# Substitutions in a minibinder against HdeA

The target was the acid stress chaperone HdeA from Burkholderiaceae. Its binding site comprised a helical surface, a β-strand and the adjoining loops. All structures and binding outcomes described here were computed predictions, not measurements.

Target sequence: MKPSKILMVLVCLVAAQAASAQAKTVTPAKMTCADYVSVDEVYRPALVYWVAGVDKLGIKETDTMVVDTAHPAAETVAEACSKDPQTPFVSKVRSMIKAKKISLFQHS

Starting binder, 68 residues: SPNGLYRITEDEEKKFLTIEVYKEGIEALKEFLRKTKSLDPKIIQDIIEVLDAFGDEFPYMKIEVILN

The predicted pose of the binder on its target:
């Protein structure tokens, strides 16, 4: 499981952003939608895939990981999060996966 | 890449790529992706993020990259 590597990278980079006088240092598990939108967009795909990896449904070795470049999941989540800034980020991603508004993996 | 460690297959109408990779081939695949000029750098970065997030979890991964 790799959530700790992604978490450590995000924490280090968010700490560098925190030097800009904002208290934006937060773990992905406790991140709100507003926090997610505030993250440098280059790190957004990692956050979204991290949720898929820790989801209770799990990703199996027989699954296909999906990278949609025409409708990137990270951007779709950012748009949804902008409309609902106080919702927990993990909950938003989970609900969007269940509603099939984004596709991060496909069970075979 | 060396035969059998990774494979990249492009759909005939260039609608998507299929990437199949063994865990042992992930670093070679990343090196190839970093050097290729056939894909948008943003797309390459998204693929690398998937490899980083799940590369140690499974002995084999299949990734579908939707281009259109």
């Amino acid at each position: 499981m790799k959530p700790s590597k992604i978490l450590m990278v995000l924490v280090c980079l968010v700490a560098a952003q925190a030097a800009s006088a904002q208290a934006k240092t937060v773990t992905p598990a406790k991140m709100t939608c507003a926090d997610y939108v505030s993250v440098d967009e280059v790190y957004r795909p990692a956050l979204v895939y991290w949720v898929a990896g820790v989801d209770k449904l799990g990703i199996k070795e027989t699954d296909t990981m999906v990278v949609d470049t025409a409708h990137p999941a990270a951007e779709t989540v950012a748009e949804a999060c902008s409309k609902d800034p106080q919702t927990p980020f993990v909950s938003k991603v989970r609900s969007m996966i269940k509603a099939k508004k984004i596709s991060l993996f496909q069970h075979s | 890449s060396p035969n059998g460690l990774y494979r990249i297959t492009e759909d005939e109408e260039k609608k998507f790529l299929t990437i199949e990779v063994y865990k042992e081939g992930i670093e070679a695949l990343k090196e190839f992706l970093r050097k290729t000029k056939s894909l948008d750098p943003k797309i390459i970065q998204d693929i690398i993020e998937v490899l980083d997030a799940f590369g140690d979890e499974f002995p084999y991964m299949k990734i579908e990259v939707i281009l259109n």

The binder's third strand paired with target Met65, Val67 and Thr69 through backbone hydrogen bonds. Its second helix placed Val50 and Phe54 against target Tyr49 and Met65, and the following loop laid Phe58 across target Ile59, Lys60 and Glu61. Each variant was made from the running best and compared with it.

## Q45N

Checked in silico, Q45N looked like a large upgrade. Gln45, in the binder's second helix, had no steady target contact, whereas the shorter asparagine grazed target Val42 and Pro45. Binder Glu49 also came to rest on Pro45. The smaller amide may have let the helix seat more closely, and Q45N was carried forward.

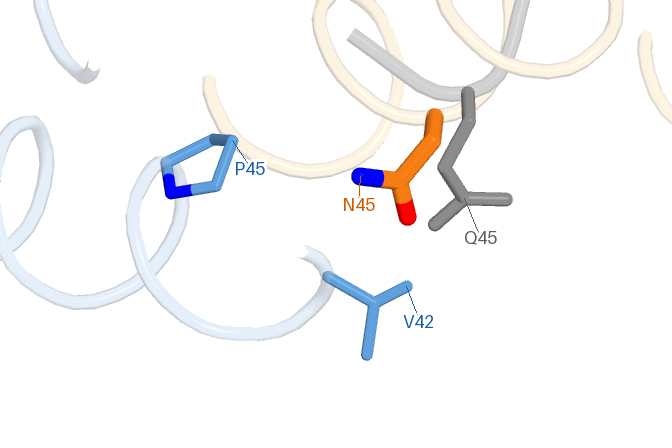
Q45N near target Val42 and Pro45, with the old side chain gray, the new one orange and target residues blue. Here and below, any dashes link polar atoms that lie close in one sampled model; a bond that most other predictions lack is treated as absent in the text.

## N68V

In this binder, N68V was predicted to reduce binding. Asparagine and valine at the binder's C-terminus both only brushed target Ala70, so the contacts did not explain the loss. Asn68 was retained.

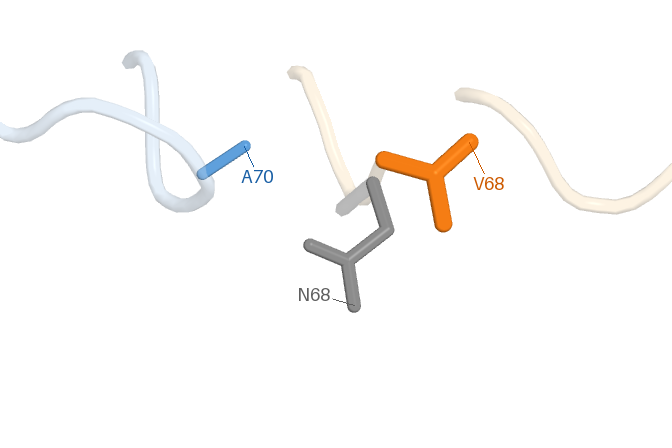
N68V beside target Ala70.

## I66K

Relative to the running best, I66K seemed to disfavor the modelled complex. Lysine preserved the strand's hydrogen bonds to target Val67 and Thr69 and its contact with Asp68, and added one with Val66. Isoleucine, which was kept, may have supported the strand better, since β-branched residues favor an extended backbone.

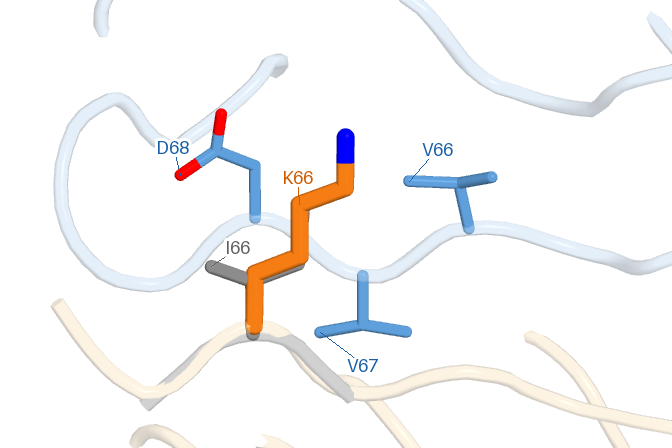
I66K alongside target Val66, Val67 and Asp68.

## E49A

Adding E49A was expected to make binding much tighter. Alanine lay against target Pro45 and Ala46, just as glutamate had. The gain plausibly came from removing a charge from this nonpolar patch, sparing the cost of stripping water from a carboxylate. This variant became the running best.

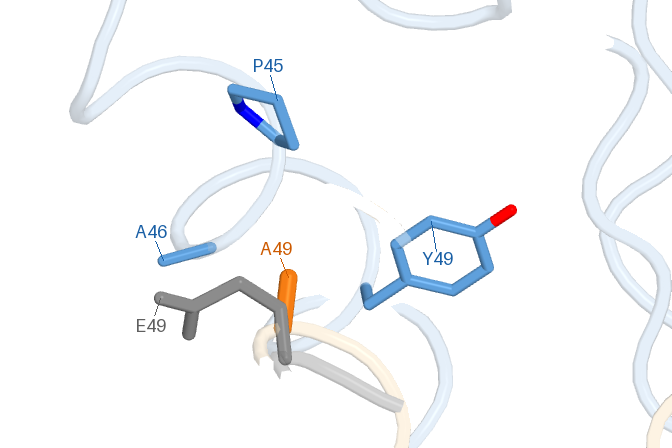
E49A facing target Pro45, Ala46 and Tyr49.

## D46N

In silico, D46N looked like a wash and was not kept. Aspartate and asparagine, similar in shape, both met target Pro45 and Val67, suggesting that this helix position did not need a charge.

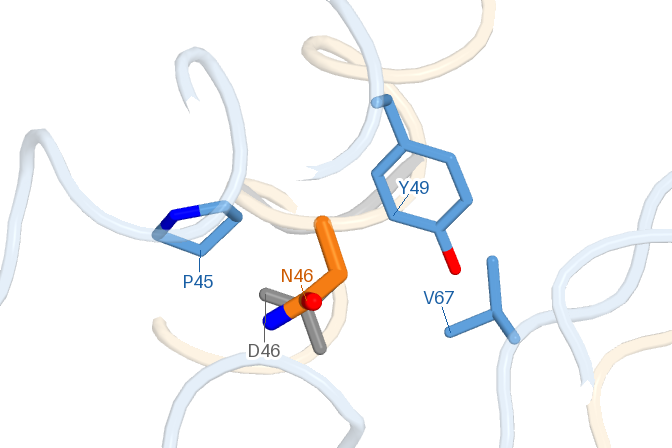
D46N with target Pro45, Tyr49 and Val67.

## F58Y

F58Y did not alter this binder's predicted binding. Tyrosine stayed against target Lys60 and Glu61 but lost Ile59, while binder Pro59 lost its contact with Glu61. The loop apparently tolerated a more polar ring without benefiting, and Phe58 remained.

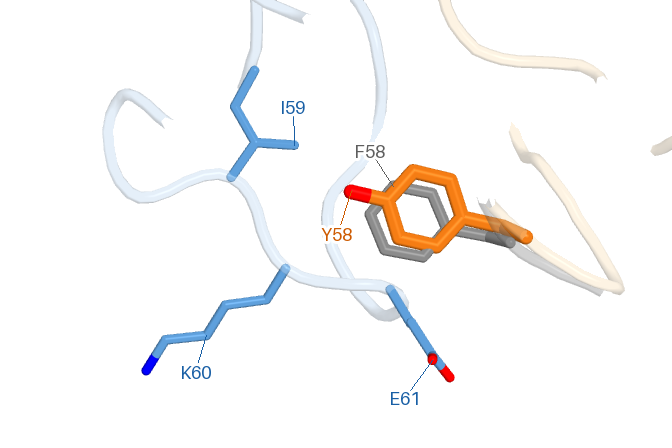
F58Y beside target Ile59, Lys60 and Glu61.

## N45Q/I63W

Compared with the running best, N45Q/I63W was predicted to disfavor complex formation strongly. Binder Asn45 had hydrogen-bonded to the backbone of target Val42, and binder Ile63 had rested on target Met65. The variant could not be placed reliably on the target, leaving its contacts unknown. Reversing Q45N, crowding the strand with tryptophan, or both could have been responsible, and the pair was discarded.

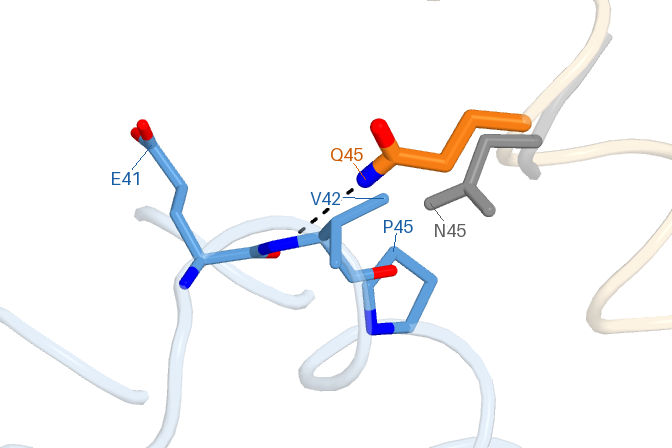
N45Q near target Glu41, Val42 and Pro45.

## F54Y/P59K

With F54Y/P59K added, binding was expected to be about the same. Binder Tyr54 traded phenylalanine's packing against target Tyr49 and Ala52 for hydrogen bonds to the backbone of Tyr49 and Gly53. Binder Lys59 only skimmed target Glu61, where proline had packed. Gains and losses may have cancelled, and neither substitution was kept.

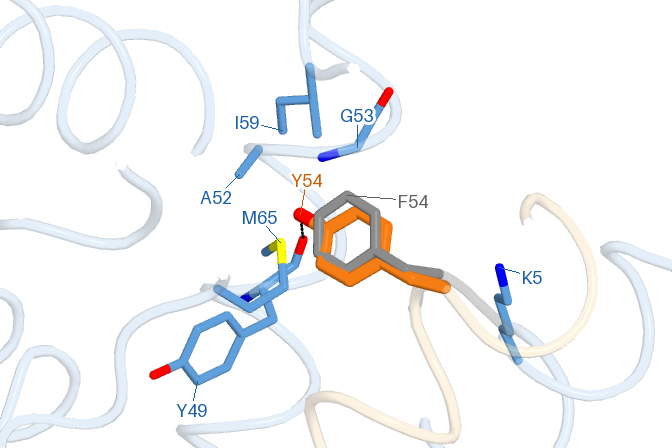
F54Y among target Tyr49, Ala52, Gly53, Ile59 and Met65.

## Y60F

A computational check of Y60F showed little difference. Either ring made only glancing contact with target Glu61, so the hydroxyl probably contributed little to the interface. The binder kept Tyr60.

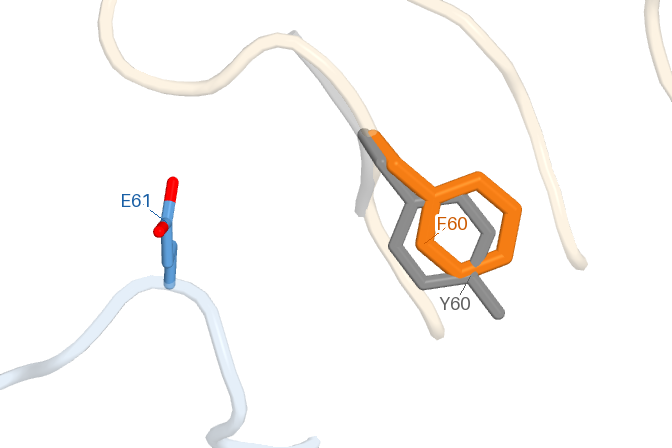
Y60F near target Glu61.

## D46E/V50I

In this binder, D46E/V50I left computed binding essentially unchanged. The longer Glu46 gave up target Val67 but reached Pro72 and hydrogen-bonded to Tyr49 and the backbone of Ala73 and Ala74. Binder Ile50 kept valine's partners, target Tyr49 and Met65. Among other shifts, binder Lys42 gained a salt bridge to target Glu75, while binder Asn45 lost its hydrogen bond. The interface seemed merely rearranged, and the pair was set aside.

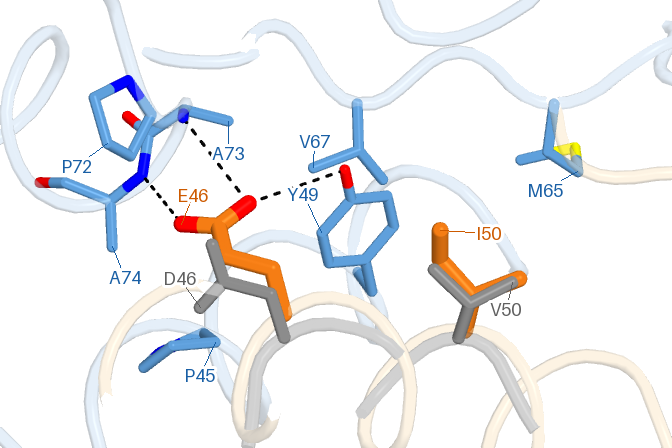
D46E/V50I with target Pro45, Tyr49, Met65, Val67 and Pro72 to Ala74.

## F54M/E57W

Relative to the running best, F54M/E57W seemed to leave modelled complex formation unaffected. Methionine retained phenylalanine's contacts with target Gly53, Ile59 and Met65 but lost Tyr49 and Ala52. Tryptophan replaced a salt bridge to target Lys56 with packing against Lys56 and Gly53, perhaps compensating for the missing phenyl ring. Neither was adopted.

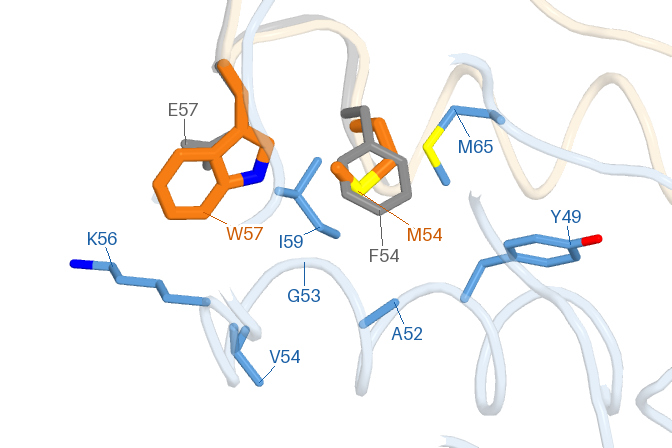
F54M/E57W near target Gly53, Lys56, Ile59 and Met65.

## D46S

Introducing D46S was predicted to make binding no different. Serine only brushed target Pro45, Tyr49 and Val67, so aspartate's fuller contact with Pro45 and Val67 appeared dispensable. With nothing gained, the binder retained Asp46.

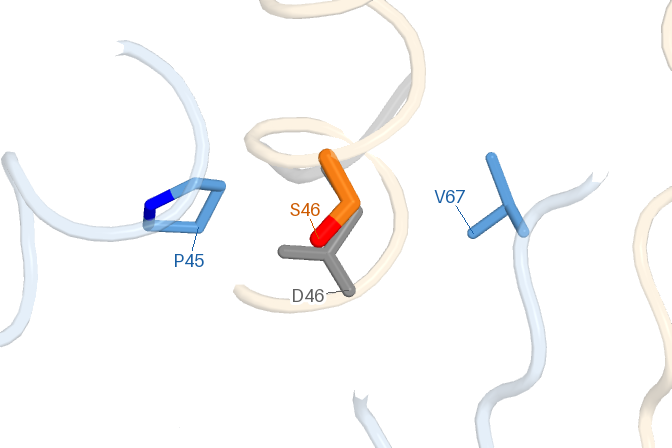
D46S beside target Pro45 and Val67.

## F54Y

Checked alone in silico, F54Y looked like a downgrade and was dropped. Tyrosine kept all of phenylalanine's contacts and added hydrogen bonds to the backbone of target Tyr49 and Gly53. These may not have repaid the cost of burying a hydroxyl, although the neutral result alongside P59K suggested that any penalty depended on the neighboring loop.

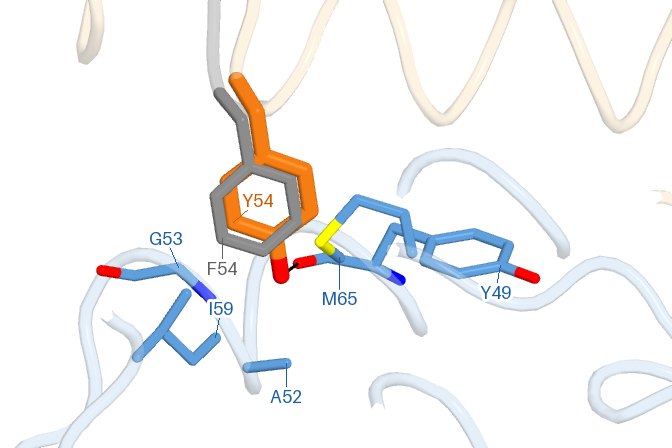
F54Y against target Tyr49, Ala52, Gly53, Ile59 and Met65.

## D40S/E57K

In this binder, D40S/E57K boosted predicted binding and gave a new running best. Neither residue at binder position 40 contacted the target steadily. Binder Lys57 exchanged glutamate's salt bridge with target Lys56 for packing against Gly53 and a hydrogen bond to its backbone. Binder Lys42 also gained a salt bridge to target Glu75. The new contacts or the reduced negative charge may have helped, but neither substitution was tested alone.

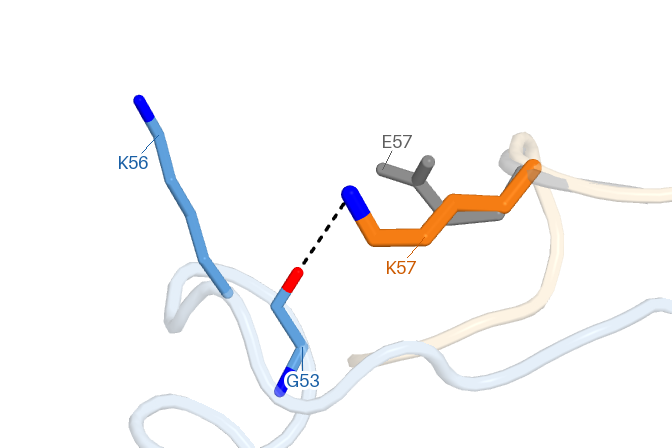
E57K near target Gly53 and Lys56.

## P59R/E64V

Against the running best, P59R/E64V appeared neutral for the computed complex and was not kept. Binder Arg59 replaced proline's packing against target Glu61 with a backbone hydrogen bond. Binder Val64 added contact with target Thr64 and preserved the pairing with Met65 and Val67, which ran through main-chain atoms.

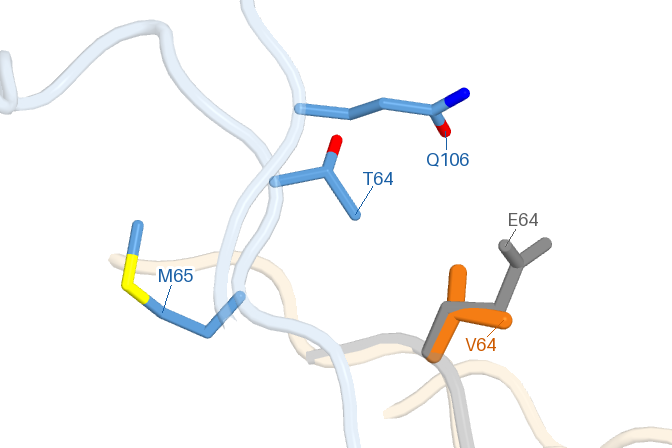
E64V with target Thr64, Met65 and Gln106.

## F58I

Adding F58I was expected to weaken binding. Phenylalanine had spanned target Ile59, Lys60 and Glu61, whereas isoleucine reached only Glu61. Since tyrosine had been tolerated, this target loop seemed to prefer a broad aromatic face, and binder Phe58 stayed.

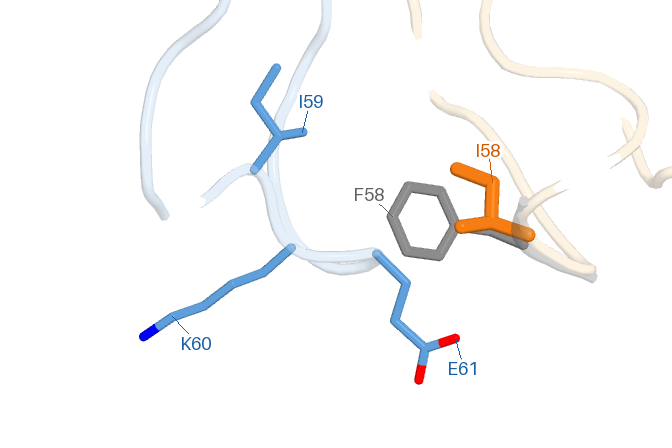
F58I beside target Ile59, Lys60 and Glu61.

## F54I/V65I

Evaluated in silico, F54I/V65I looked like an even trade and was not adopted. Binder Ile54 kept target Met65 but lost Ala52, Gly53 and Ile59, while binder Ile65 met target Val67 as valine had. The larger strand residue may have offset the lost packing, but the contacts did not establish this.

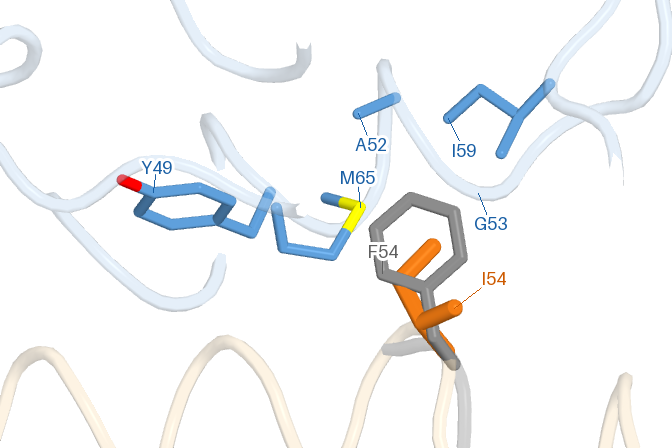
F54I among target Tyr49, Ala52, Gly53, Ile59 and Met65.

## K57H/N68M

K57H/N68M did not appreciably alter modelled binding. Histidine stayed against target Gly53 without lysine's hydrogen bond, hinting that the bond was not essential. Methionine grazed target Ala70, where asparagine had grazed both Thr69 and Ala70. The running best stood.

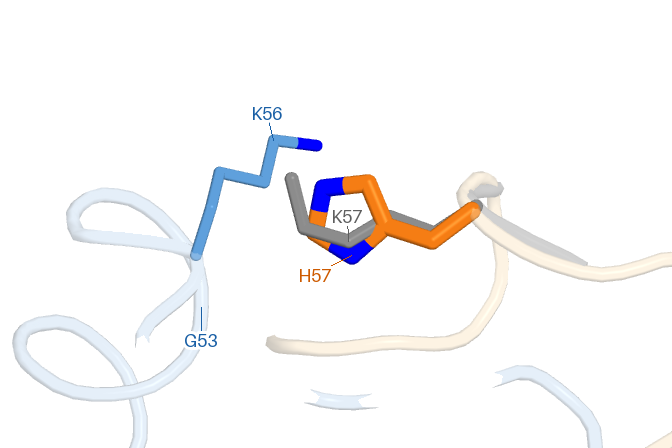
K57H near target Gly53 and Lys56.

## A53L/F54I

Relative to the running best, A53L/F54I was predicted to disfavor complex formation and was rejected. Binder Leu53 kept alanine's contact with target Tyr49 and extended to Gly53, against which binder Lys57 no longer packed. Binder Ile54 retained only a light touch on target Met65. As F54I had been tolerated with V65I, leucine may have crowded its neighbors or failed to compensate for the lost ring.

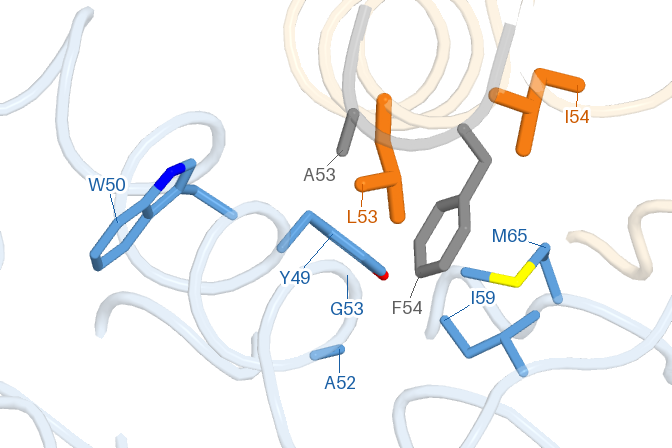
A53L/F54I with target Tyr49, Trp50, Ala52, Gly53, Ile59 and Met65.

## D40S/Q45N/E49A/E57K combined

The best design overall carried D40S/Q45N/E49A/E57K. It was predicted to bind far better than the starting binder, with a confidently modelled interface.

Final sequence: SPNGLYRITEDEEKKFLTIEVYKEGIEALKEFLRKTKSLSPKIINDIIAVLDAFGDKFPYMKIEVILN

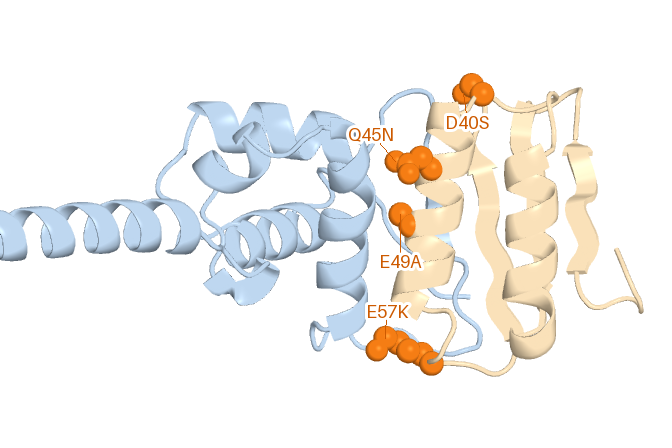
The final complex, with the target pale blue, the binder pale orange and side chains that differ from the start as orange spheres.

The predictions favored a binder that paired with the target's strand and covered the adjacent helix. Binder Lys62, Glu64 and Ile66 supplied the backbone pairing, with isoleucine preferred to lysine at 66, while the aliphatic Ile63 and Val65 covered target Met65 and Val67. Near target Val42, Pro45 and Ala46, compact, uncharged residues gave the largest gains: asparagine at binder position 45 and alanine at 49. Binder position 46 accepted several polar side chains.

Farther along, the predictions favored nonpolar packing by binder Val50, Ala53 and Phe54, an aromatic ring at 58, and Ser40 together with Lys57. They argued against glutamine at binder position 45, glutamate at 49, isoleucine at 58 and valine at 68, as well as F54Y alone and the pairs A53L/F54I and N45Q/I63W.